# Design review: a nanobody against a Persicobacter FeS cluster biogenesis protein

The surface covered by this nanobody ran across several β-strands of the target, from a helix on one side to a turn bearing glutamate and lysine on the other. The target was the FeS cluster biogenesis domain-containing protein from Persicobacter, and the sequence used may be one domain of it.

Target sequence: MEPIKITEKAVAFIKEAFESKKVPEGYVLRVGAKGGGCSGVNTYLGFDKIKEDDKEFVIEGLQVVVQKKEMMFLIGKKLDYVEEGELKGFVFE

Starting nanobody: QVQLVETGGGLVQAGGSLRLSCVASGGTFTINQAGWFRQAPGKERDFVAGISLRSSTTYYQDSVKGRFTISRDNAKNTVYLQMNSLKPEDTAVYYCKAAVGDDDPGGLGVFVWGRGTLVTVSS

Every structure and binding verdict here comes from computation rather than experiment. Residues are numbered sequentially along each chain, not by an antibody scheme.

In the starting model, CDR3 made most of the contacts. The backbones of binder G106, L108 and F111 hydrogen-bonded to those of target F47, L45 and F90, respectively, and binder K97 formed a salt bridge with target E84. Binder Q33, F37 and Y59 met the target around E84 to K88, while binder Q1 rested against target N42. Each variant was made from the best design so far and compared with it.

## G107K and L108P

The first variant combined two CDR3 substitutions, G107K and L108P, and its predicted binding was far weaker than that of the starting design. The backbone of binder G107 had hydrogen-bonded to target K21, while binder L108 had nestled among target K21, L45, G46, F47 and F90. The variant could not be placed reliably on the target. Proline lacks a backbone NH and may have disrupted the pairing with target L45, while the new lysine may have been repelled by target K21. Neither effect was isolated.

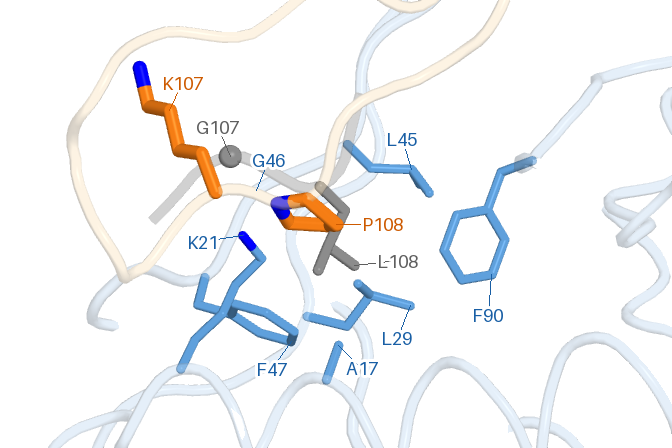
G107K and L108P near target K21, L45, F47 and F90, with old side chains in gray, new ones in orange and target residues in blue. Only one of the repeated predictions is pictured each time, with dashes for its possible hydrogen bonds; the text follows the consensus of the predictions, so the two can differ.

## G109A

The G109A variant was predicted to bind about as strongly as the starting design, and it was not kept. In CDR3, the glycine had only grazed target L45 and F90, and the alanine grazed F90 alone. The backbone of binder P105 gained a hydrogen bond to target K21, while binder V110 lost contact with target V91. The position apparently had room for a methyl group but gained little from it.

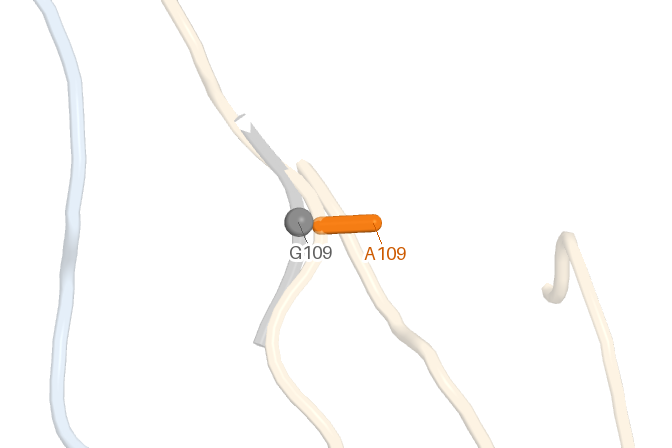
G109A, with no target residue close enough to be drawn.

## V110F

For V110F, the computed call was worse. This CDR3 valine had lain against target V91 and F92, and with phenylalanine there the model found no dependable binding arrangement. Although the neighboring surface was hydrophobic, an aromatic ring was probably too large for the space. The valine stayed.

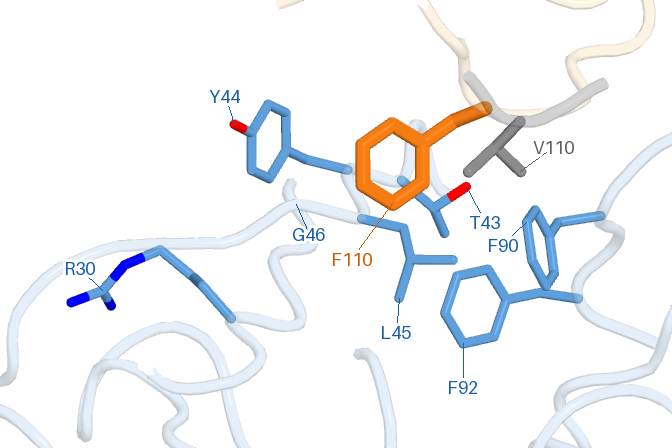
V110F laid onto the earlier design's pose, near target T43, L45, F90 and F92.

## L108Y

The modelled interaction of the L108Y variant lost a great deal of strength against the starting design. The leucine had fitted between target K21 and the hydrophobic side chains of target L45, F47 and F90. With tyrosine, the placement of the nanobody became uncertain. This substitution was made alone, and it suggests that the pocket could not accommodate a longer, rigid side chain with a polar tip.

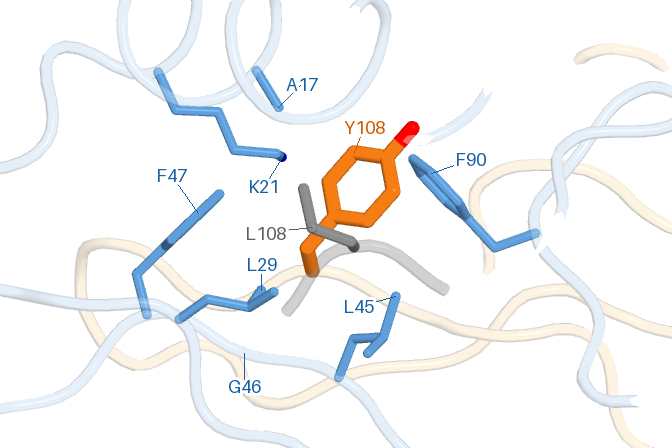
L108Y among target A17, K21, L29, L45, F47 and F90.

## F111P

With F111P, predicted binding was far weaker than that of the starting design. This CDR3 phenylalanine had laid its ring along target L87, K88 and G89 and paired its backbone with target F90. No reliable complex emerged for the variant. Proline removed both the ring and the backbone NH, so it plausibly undermined packing and strand pairing together.

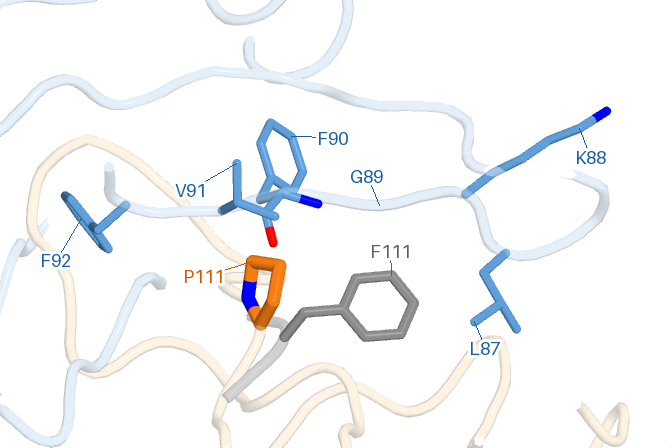
F111P laid onto the earlier design's pose, beside target L87, K88, G89 and F90.

## V110N

The V110N variant appeared, in the prediction, to bind less strongly than the starting design. Where valine had touched target V91 and F92, asparagine touched target F90 and F92 and hydrogen-bonded to target T43. The new bond may not have repaid the cost of stripping water from a polar amide and setting it against aromatic rings.

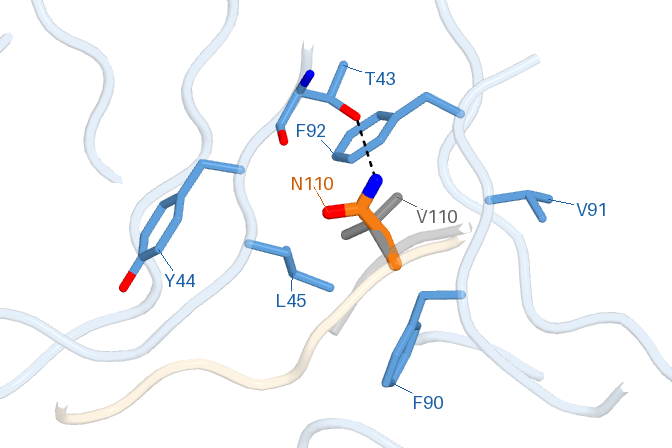
V110N near target T43, F90, V91 and F92.

## V110T

V110T drew a computed call of essentially no difference. Threonine also hydrogen-bonded to target T43, and it contacted target L45, F90 and F92 in place of valine's V91 and F92. It shares valine's compact, β-branched shape and retains a methyl group, which may explain why it was tolerated when asparagine and phenylalanine were not. The starting design remained the best design so far.

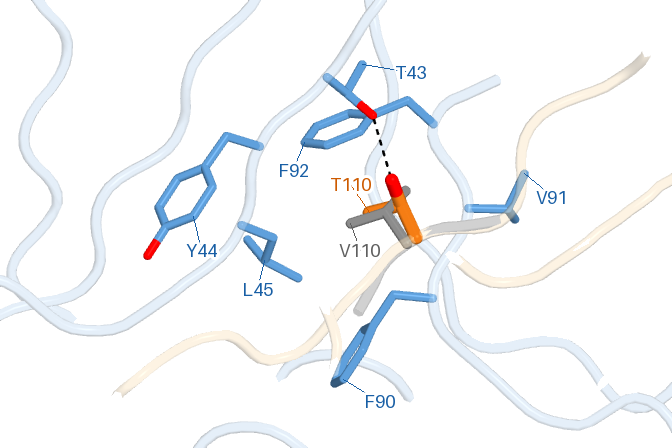
V110T near target T43, L45, F90 and F92.

## G35Y

With G35Y, the predicted interaction lost strength against the starting design. This CDR1 glycine had only brushed target L87, and the tyrosine variant yielded no trustworthy model of the complex. The large ring may have crowded target L87 or the surrounding binder side chains, so a light contact did not necessarily mean free space.

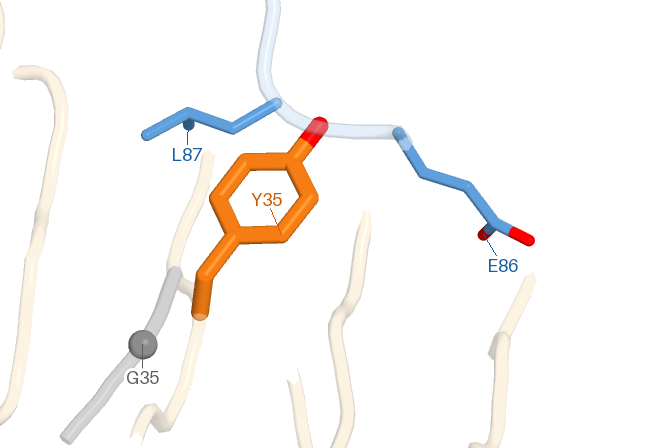
G35Y beside target E86 and L87.

## G106Y and G109P

The next variant paired G106Y with G109P in CDR3, and its predicted binding was stronger than that of the starting design. Binder Y106 kept the glycine's backbone hydrogen bond with target F47 and added side-chain contacts with target V23, P24, Y27 and F47, a hydrophobic patch well suited to an aromatic ring. Binder P109 only skimmed target F90, though it may have stiffened the loop.

Binder P105 gained a backbone hydrogen bond to target K21, while binder L108 and V110 lost contact with target G46 and V91, respectively. The P105 bond had also appeared with G109A, without a predicted benefit. The new aromatic contact is an appealing explanation, but neither substitution was tested alone. Both were carried forward.

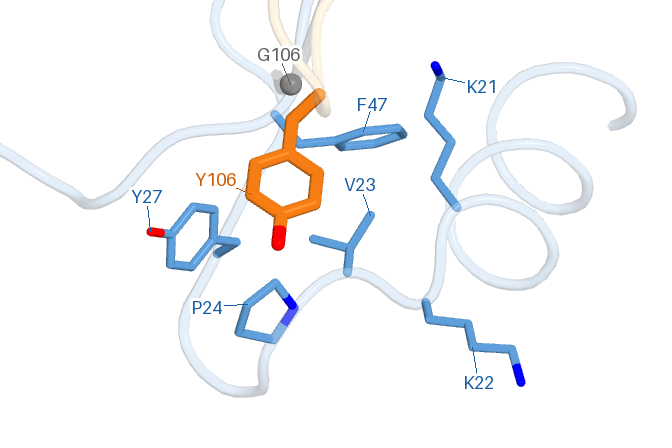
G106Y near target V23, P24, Y27 and F47.

## L108G and F111L

The variant carrying L108G and F111L was predicted to bind far less strongly than the best design so far. Binder L108 had filled the pocket formed by target K21, L45, F47 and F90, and binder F111 had covered target L87, K88, G89 and V91. The model could no longer settle on a bound position. Glycine presumably left the pocket empty and leucine offered less flat surface than phenylalanine, but their shares of the loss could not be separated.

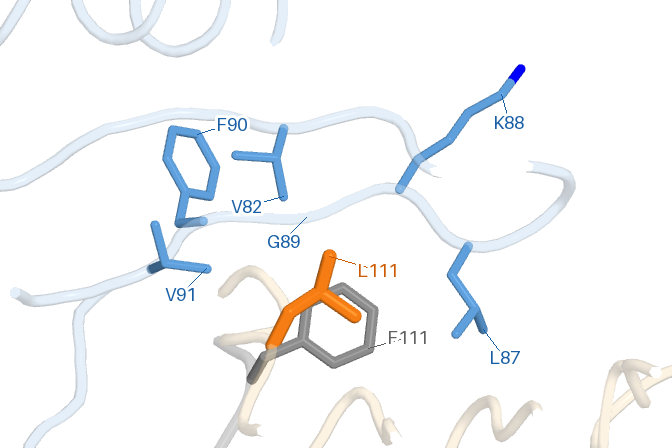
F111L near target L87, K88, G89, F90 and V91.

## S52N

For S52N, in CDR2, the computed call was better. The serine had made no consistent target contact, and the asparagine just reached target E86. The larger changes lay elsewhere: binder T57 gained a hydrogen bond to target E86, and binder P109 gained a backbone hydrogen bond with target F90. Binder Q33 lost its contact with target L87, as did binder F111 with target V91. The asparagine may have helped indirectly, by settling CDR2 against the glutamate. S52N joined the best design so far.

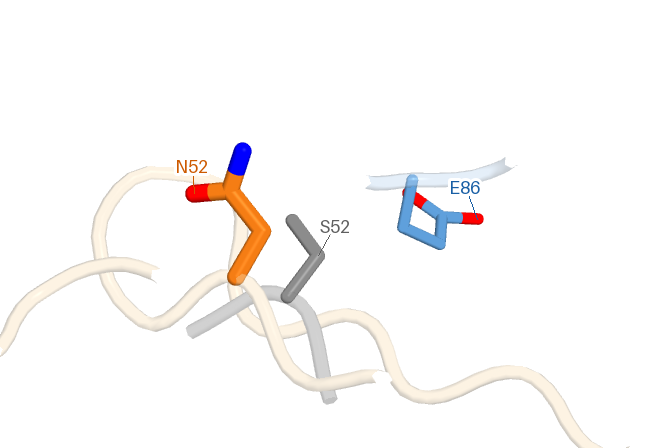
S52N beside target E86.

## Y59D

The modelled interaction of the Y59D variant gained strength over the best design so far. This CDR2 tyrosine had rested against target E86, whereas the aspartate made only glancing contact with target G85 and E86. The contacts did not explain the gain, particularly as an acidic group now sat near a glutamate. Removing the bulky ring may have let E86 sit more comfortably against the rest of CDR2. Y59D was carried forward.

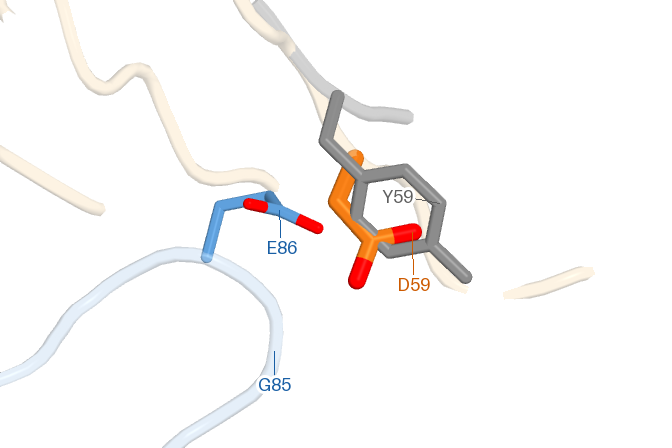
Y59D near target G85 and E86.

## P105R

For P105R, predicted binding was on par with that of the best design so far. Both proline and arginine at this CDR3 position hydrogen-bonded to target K21 through the backbone, and the long, charged side chain added no contact. That probably explains why so large a chemical change mattered so little. The proline was retained.

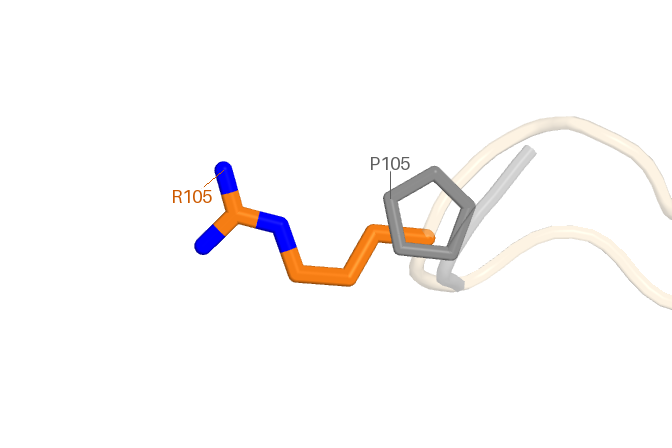
P105R, with no target residue near enough to be shown.

## F111Y

The F111Y variant was predicted to bind far less strongly than the best design so far. Tyrosine nevertheless preserved the contacts with target L87, K88 and G89 and the backbone pairing with target F90, and it added a hydrogen bond to the backbone of target K88. These contacts did not account for the loss. The hydroxyl may have been costly to bury or may have strained a close fit.

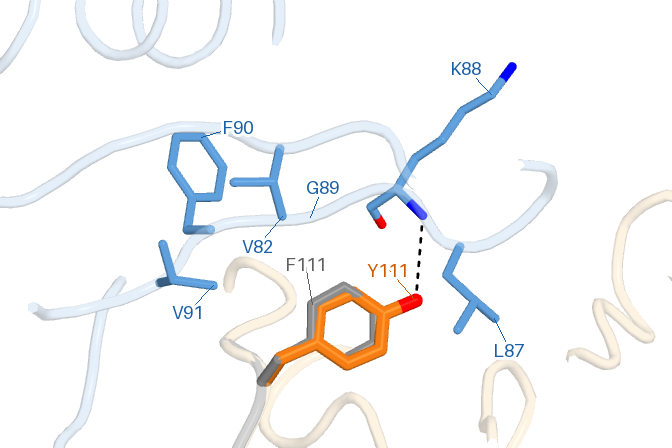
F111Y near target V82, L87, K88, G89 and F90.

## T58I

T58I received a computed call of about the same and was not adopted. Neither threonine nor isoleucine at this CDR2 position made steady contact with the target, so the added hydrophobicity apparently had nothing to engage.

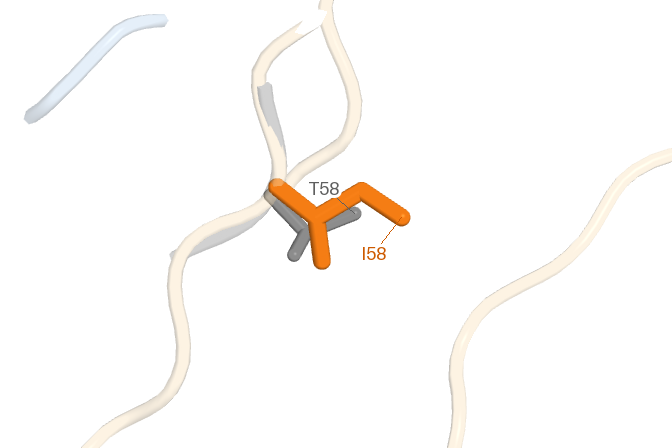
T58I, with no target residue close enough to appear.

## T30I and S56G

With T30I in CDR1 and S56G in CDR2, the predicted interaction lost a great deal of strength against the best design so far. Neither position contacted the target consistently, before or after. However, binder N52 lost a hydrogen bond that it had been making to the backbone of target E86, and binder P109 lost its backbone bond with target F90. Binder D104 gained a hydrogen bond to target Y44, and binder V110 regained contact with target V91. A change in loop shape or flexibility may have shifted the interface, but the responsible substitution was not isolated. Neither was kept.

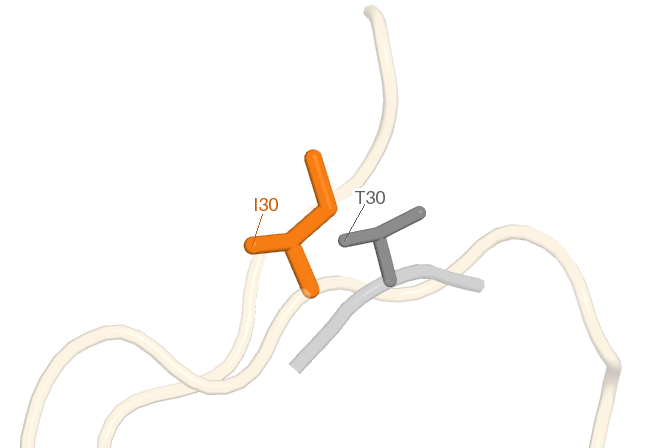
T30I, with no target residue within drawing distance.

## The final design

The best design overall was the Y59D variant, which also carried S52N, G106Y and G109P. Its predicted binding was far stronger than that of the starting nanobody, and its interface was modelled with confidence.

Final sequence: QVQLVETGGGLVQAGGSLRLSCVASGGTFTINQAGWFRQAPGKERDFVAGINLRSSTTDYQDSVKGRFTISRDNAKNTVYLQMNSLKPEDTAVYYCKAAVGDDDPYGLPVFVWGRGTLVTVSS

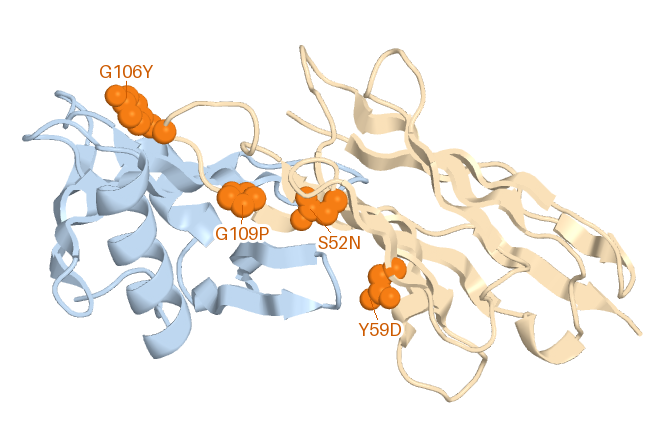
The final complex, with the target in pale blue, the binder in pale orange and the side chains that differ from the start as orange spheres.

## What this target wants from a binder

The predictions favored a CDR3 whose backbone paired with target L45, F47 and F90 and hydrogen-bonded to target K21. On that framework, they favored leucine at binder 108 in the hydrophobic pocket, phenylalanine at 111 along target L87 to G89, and a compact, β-branched valine or threonine at 110. Tyrosine at binder 106, covering target V23, P24, Y27 and F47, was favored in combination with proline at 109.

At the acidic turn, the predictions favored polar CDR2 residues, with binder N52 and T57 hydrogen-bonding to target E86 and aspartate replacing tyrosine at 59. Binder K97 met target E84, F37 lay against target E84 and L87, and Q33 bonded to the backbone of target K88, though none of these was varied. Binder positions 58 and 105 tolerated the substitutions tried.

The predictions disfavored tyrosine at binder 35, 108 or 111, proline at 111, and phenylalanine or asparagine at 110. They also disfavored the pairs G107K with L108P, L108G with F111L, and T30I with S56G, the last despite lying outside the direct contacts. At the CDR3 anchors, a close fit appeared to count for more than an added hydrogen bond.